Designing a nanobody against ferrous iron transport protein A

How does a binder cover a surface that has no single chemical character? This site on ferrous iron transport protein A, from Eubacteriales, mixes glycines and hydrophobic side chains with acidic and basic groups, and includes both ends of the chain. Any polar group buried there gives up water and needs a partner in return. All the structures and binding verdicts below come from computation, and none from experiment.

The target sequence is: MLKLNECAIGGRYVVDSVQVDEGITRRLEALGVNEGTPVNILNKKGSGSVIIKVRGTRLALGKRLSDGITVREEHGV

The starting nanobody is: QVQLQESGGGLVQAGGSLRLSCAASGSILSIATVGWYRQAPGKEREQVAGIGRSGFTGYADSVKGRFTISRDNDTVYLQMNSLKPEDTAVYYCAADVSYRDSGYRGKQYWGQGTQVTVSS

Numbering runs sequentially along each chain, without an antibody scheme. Every substitution is in the binder, and each round is compared with the baseline, the best design so far.

At the start, the binder's CDR2 loop lies along the target's G10 and N40 to L42, while CDR3 follows the target's tail, E73 to V77, and reaches M1 and E6. Binder framework residues Q47 and D61 meet the target's I9 and K45, respectively.

Round 1. What do T33Y in CDR1 and R53T in CDR2 do?

Result: The variant ranks worse. The binder adopts another pose, where Y33 rests against the target's A30, L31, G32 and R55 instead of G11. T53 has no lasting contact, whereas arginine formed a salt bridge with the target's E74 and a hydrogen bond to the H75 backbone. Threonine lacks both that reach and that charge.

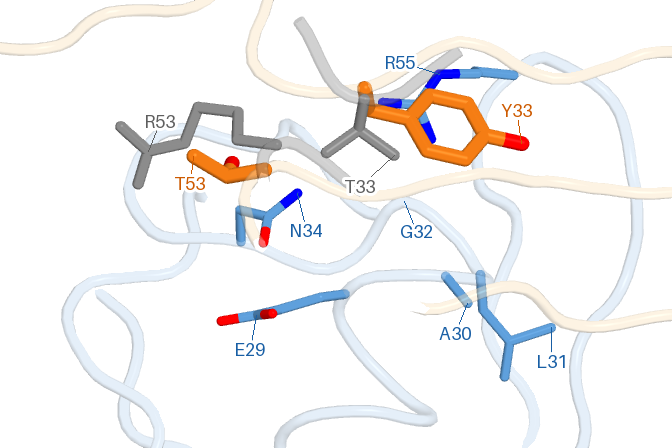
T33Y and R53T near target A30, L31, G32 and R55, with the old binder overlaid on the new pose, old side chains gray, new ones orange and target residues blue. Only one of the repeated predictions is pictured each time, with dashes for its possible hydrogen bonds; the discussion ignores those that don't recur across predictions.

Round 2. How do I31H in CDR1, with R53K and F56L in CDR2, compare?

Result: They underperform badly in silico. No reliable pose emerges. I31 only grazed the target's V77, but F56 lay across G10, N40, I41, L42 and K53. Leucine may not replace that flat ring, and lysine keeps arginine's charge with fewer hydrogen-bond donors.

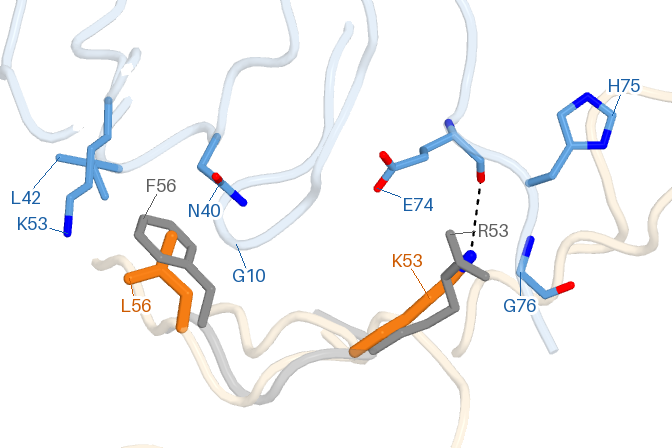
F56L and R53K with target G10, N40, L42, K53 and E74 to G76.

Round 3. What follows from R100M and G103Y in CDR3?

Result: The design ranks worse. R100 lay against the target's V77 and paired with its backbone, while G103 skimmed H75. Neither replacement holds a contact, and the binder's R53 and S98 lose their hydrogen bonds to H75, suggesting a looser hold on the tail.

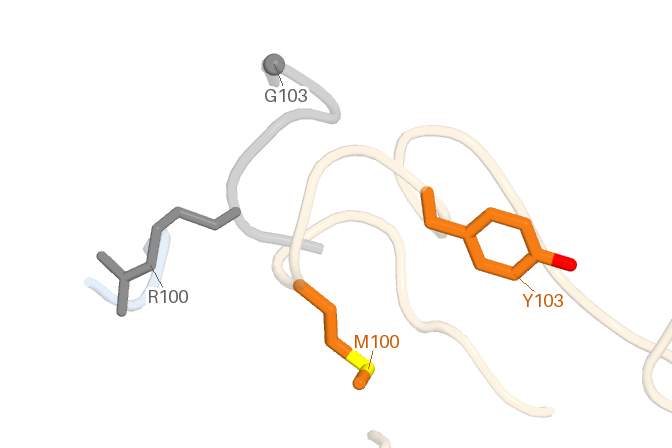
R100M and G103Y, with the old binder overlaid on the new pose and no target residue near enough to draw.

Round 4. How does F56W fare alongside Y99N in CDR3?

Result: It ranks far worse, and the complex cannot be modelled with confidence. Tryptophan may be too large for the phenylalanine's patch, while asparagine removes the ring that leaned on the target's V77. Either could be responsible.

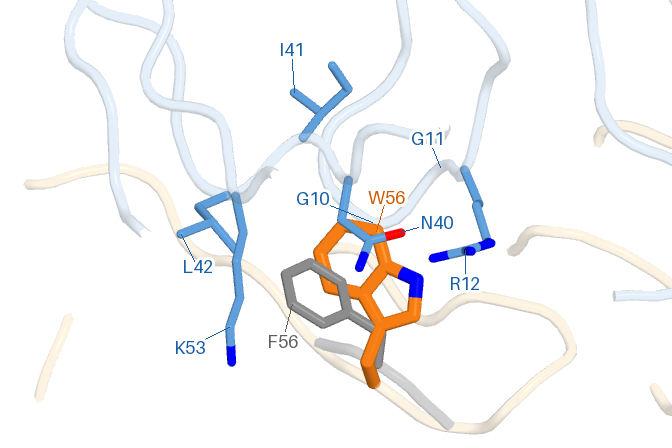
F56W with target G10 to R12, N40 to L42 and K53.

Round 5. What happens with G58I in CDR2 and Y104F in CDR3?

Result: The pair underperforms by a wide margin. G58 sat lightly against the target's I9, G10, I41 and L42, where a branched side chain may not fit. In a changed pose, I58 meets A30 and L31, and the ring at binder position 104 leaves the target's M1 to brush R72.

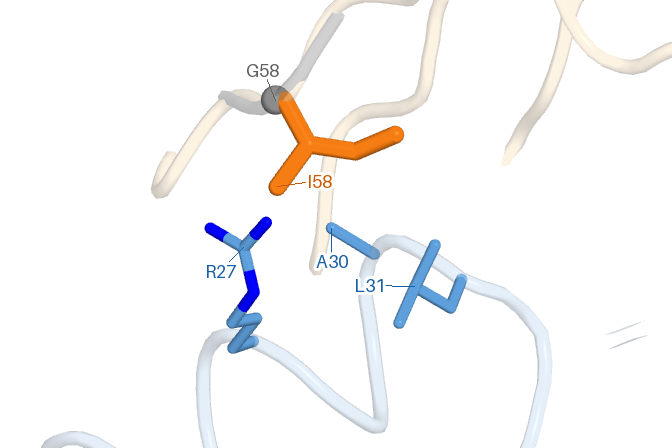
G58I near target R27, A30 and L31, with the old binder overlaid on the new pose.

Round 6. Where do G52D in CDR2 and R105K in CDR3 leave the design?

Result: It underperforms in silico. Aspartate loses the glycine's backbone hydrogen bond with the target's G10, only brushing G10, R12 and N40. K105 rests on the target's L2 but lacks arginine's salt bridge with E6, so keeping the charge does not preserve the pairing here.

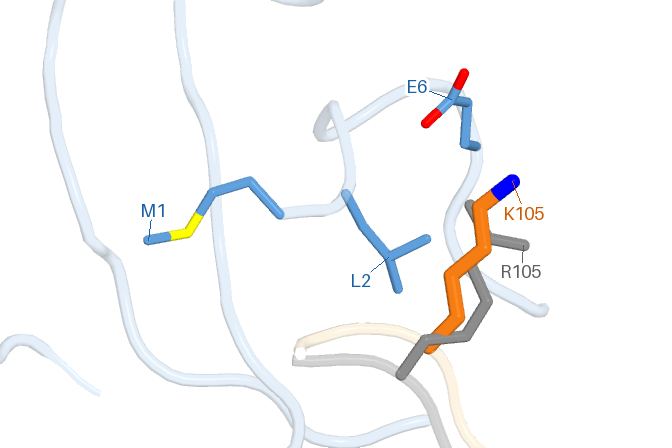
R105K with target M1, L2 and E6.

Round 7. What about I31V together with F56W?

Result: The ranking is far worse, with no trustworthy pose. Valine merely shortens a side chain that hardly reached the target's V77. Tryptophan, shared with round 4, is the likelier cause, though it is not tested alone.

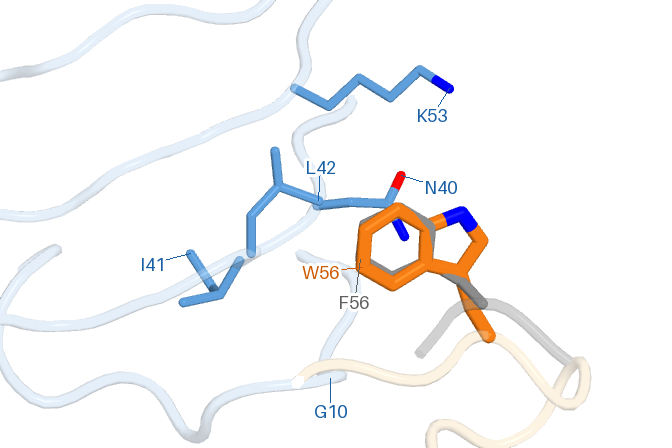
F56W with target G10, N40, I41, L42 and K53.

Round 8. What is the effect of G50L in CDR2 and S102N in CDR3?

Result: The variant ranks far worse, and its placement is uncertain. G50 lay close to the target's I9 and G10, and S102 skimmed H75. Leucine plausibly crowds a spot where the two chains approach closely.

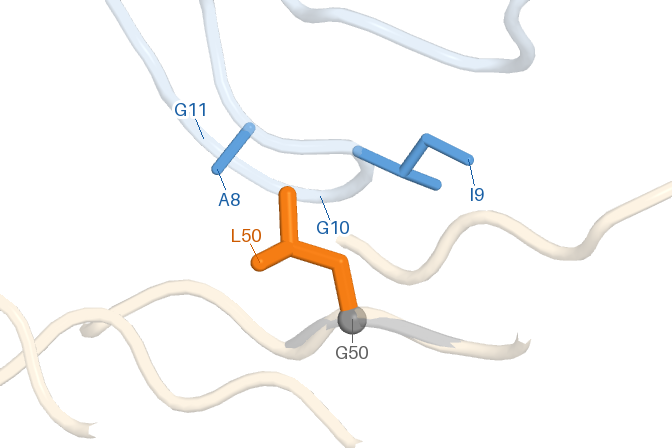
G50L by target A8 to G11, with the variant overlaid on the earlier pose.

Round 9. How do G52T, R53N and G103L perform together?

Result: They underperform severely, yielding no dependable pose. Threonine adds a branch where the binder's backbone paired with the target's G10, asparagine gives up the charge facing E74, and leucine adds bulk near H75. Their effects cannot be separated.

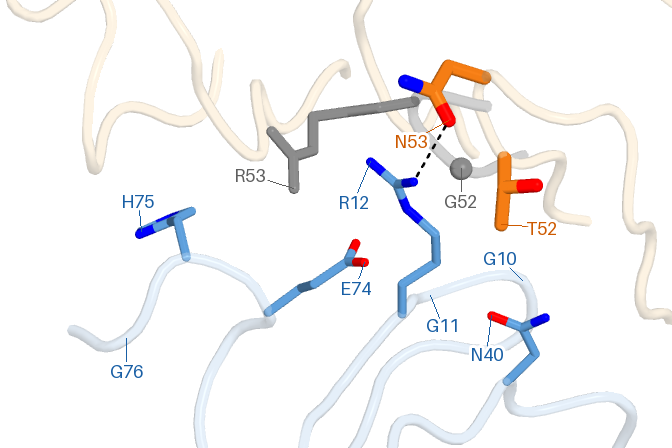
R53N and G52T with target G10 to R12, N40 and E74 to G76.

Round 10. What comes of I51H and Y59L in CDR2?

Result: This design ranks far worse. Histidine grazes the target's I9 and G10 just as isoleucine did. L59 loses the tyrosine's backbone hydrogen bond with the target's L42, and F56 parts from K53. Leucine has the same backbone groups, so the substitutions probably alter how the loop sits.

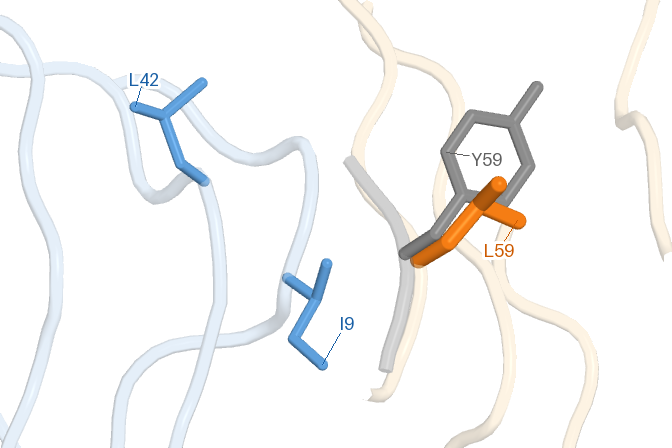
Y59L with target I9 and L42.

Round 11. How does R53H rank when paired with D96R in CDR3?

Result: Worse than the baseline. D96 sat near the like-charged E73 of the target, and R96 turns that into a salt bridge. However, H53 holds no contact, and the binder's S98 and Y99 lose hydrogen bonds to the tail. The new charge pair apparently cannot offset those losses.

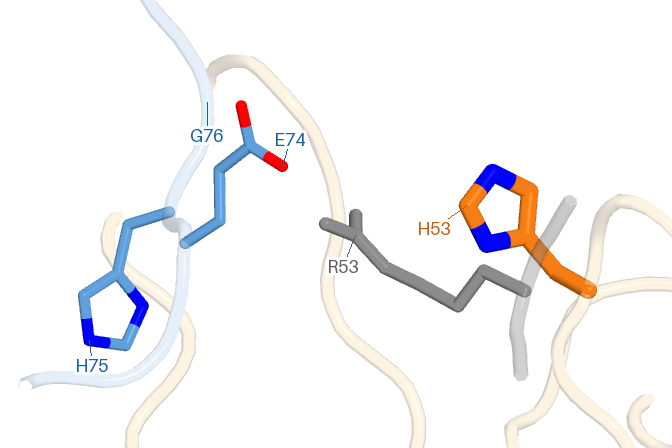
R53H with target E74, H75 and G76.

Round 12. What do F56Y, R100Y and Y104L bring?

Result: A far worse ranking, without a credible pose. The substitutions add a hydroxyl at the patch around the target's L42, replace the arginine beside V77 and remove the ring against M1. Any of these could matter.

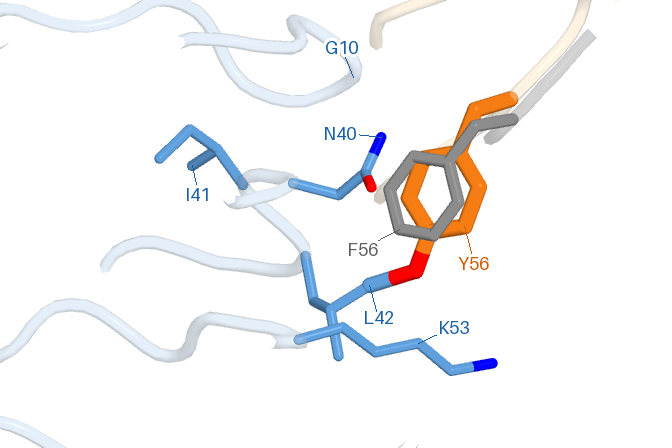
F56Y with target G10, N40, I41, L42 and K53.

Round 13. What happens with S54D and T57K in CDR2, plus Y99F?

Result: The variant outperforms in silico and becomes the baseline. S54 had no stable contact, but D54 forms a salt bridge with the target's R12 and a hydrogen bond to N40, the likeliest source of the gain. K57, like threonine, only brushes L42. F99 keeps a ring on V77. Nearby, the binder's S98 trades its hydrogen bond to H75 for one to E73, while positions 99 and 100 lose backbone bonds to the tail.

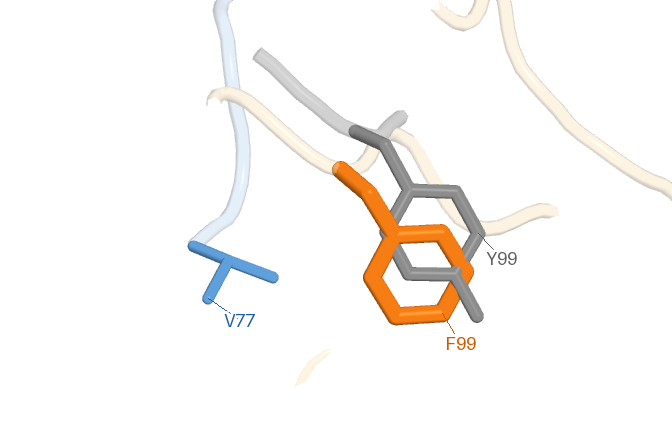
Y99F with target V77.

Round 14. How do G50W, R53S and F99I fare?

Result: They rank far worse, and no pose is convincing. Tryptophan, like leucine earlier, probably crowds the target's I9 and G10. Serine shortens the side chain that lay along H75 and G76, and isoleucine replaces the ring on V77.

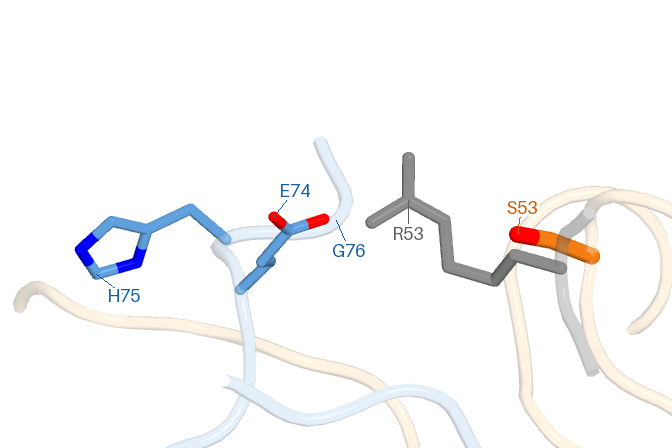
R53S by target E74 to G76, with the variant overlaid on the earlier pose.

Round 15. What is the outcome of I31K with Q108R in CDR3?

Result: The design ranks better, and both substitutions carry forward. K31 loses isoleucine's faint contact with the target's V77, while R108 just reaches A8, where glutamine had no lasting contact. These small changes do not explain the gain.

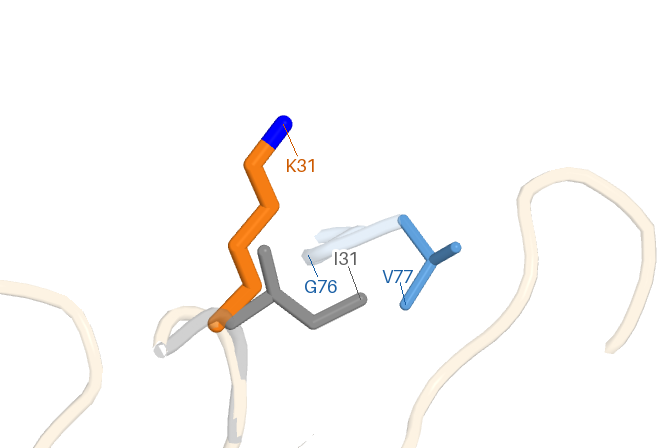
I31K with target G76 and V77.

Round 16. Where do T33N and Y104F place the design?

Result: They rank it worse. Threonine only skimmed the target's A8, G11 and E73, whereas N33 rests on G11 and hydrogen-bonds to the R12 backbone. Yet F104 leaves M1, as in round 5, and the binder's D61 lies less snugly against K45. The tyrosine hydroxyl may help position its ring.

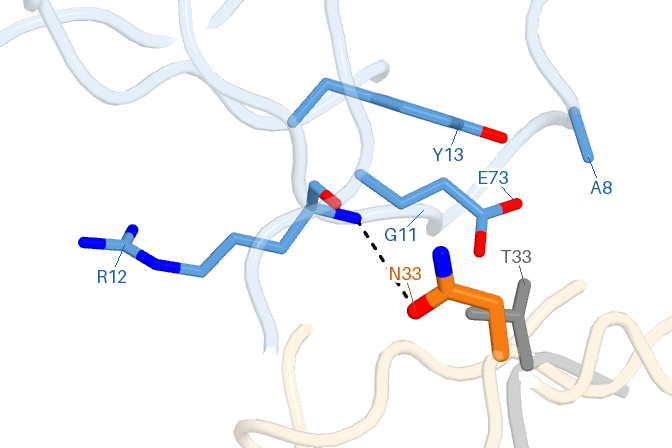
T33N with target A8, G11, R12, Y13 and E73.

Round 17. What do T33H and D54N do together?

Result: They underperform heavily. H33 gains a hydrogen bond to the target's I9 backbone and rests on G10. N54, similar to aspartate in shape but neutral, loses the salt bridge with R12 and the hydrogen bond to N40. This supports a role for the negative charge, although histidine may share the blame.

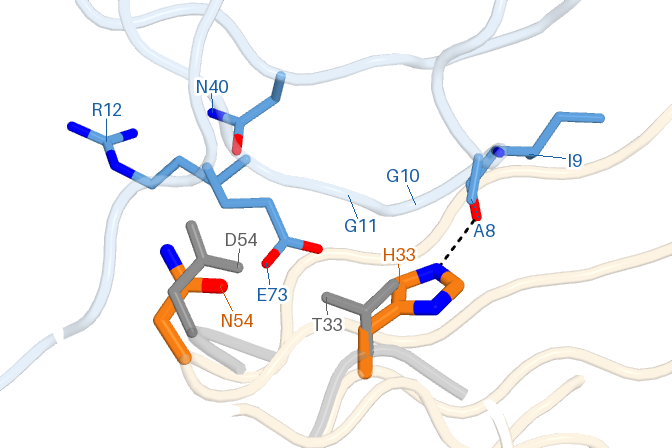
T33H and D54N with target A8 to R12, N40 and E73.

Round 18. How do I28V in CDR1 and G106P in CDR3 compare?

Result: The pair outperforms the baseline and replaces it. Binder position 28 has no stable contact either way. Glycine only grazed the target's E73, while proline nestles against both L2 and E73. Neighbouring R105 gains contact with L2 and recovers its salt bridge with E6, which had lapsed. Proline may help by filling space and stiffening the loop.

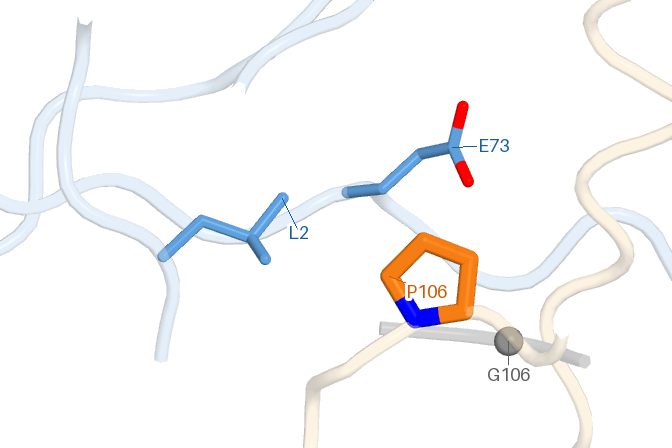
G106P with target L2 and E73.

Round 19. What follows from S98N and G103V in CDR3?

Result: The ranking is about level, so the baseline stays. N98 hydrogen-bonds to the backbone of the target's E73 and leans on H75, where serine bonded to E73. V103 brushes R72 and E73 instead of M1. These gains may be offset as the binder's R53, R100 and P106 ease away from G76, H75 and L2, respectively.

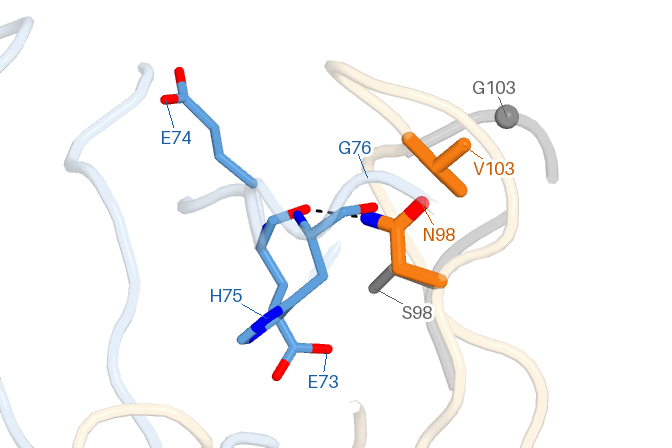
S98N and G103V with target E73 to G76.

The best design overall comes from round 18 and carries I28V, I31K, S54D, T57K, Y99F, G106P and Q108R. It ranks far better than the start, and its predicted interface is confident.

Its sequence is: QVQLQESGGGLVQAGGSLRLSCAASGSVLSKATVGWYRQAPGKEREQVAGIGRDGFKGYADSVKGRFTISRDNDTVYLQMNSLKPEDTAVYYCAADVSFRDSGYRPKRYWGQGTQVTVSS

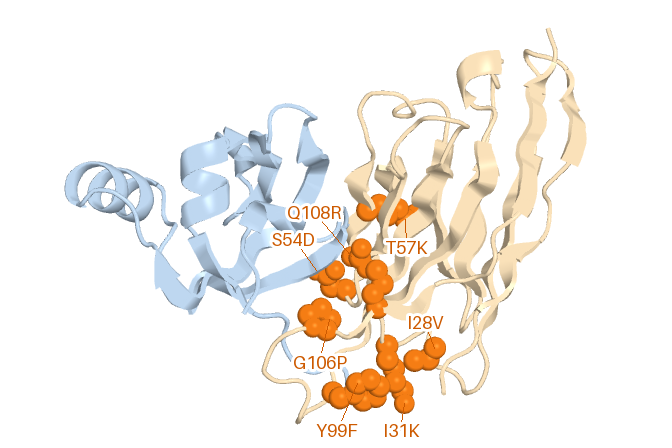
The whole final complex, with the target pale blue, the binder pale orange and side chains that differ from the start as orange spheres.

What does this target want from a binder? No substitution is tested alone, so these preferences are inferences. In CDR2, the predictions favor an acidic side chain at 54 facing the target's R12 and N40, phenylalanine at 56 over G10 and L42, and arginine at 53 reaching the tail. They favor glycine at 50, 52 and 58, and tyrosine at 59, preserving backbone pairing with the target's G10 and L42.

In CDR3, they favor an aromatic ring at 99, arginine at 100 beside the tail, tyrosine at 104 on the target's M1, arginine at 105 paired with E6, and proline at 106 against L2 and E73. The binder's T33 and S98 supply small polar partners for the target's E73. Framework Q47 and D61, never varied, hold the target's I9 and its N43 and K45.

The predictions disfavor bulk at the CDR2 glycines, replacing the binder's R53 or F56 even with similar residues, neutralizing D54, and adding a local bond at the expense of established contacts.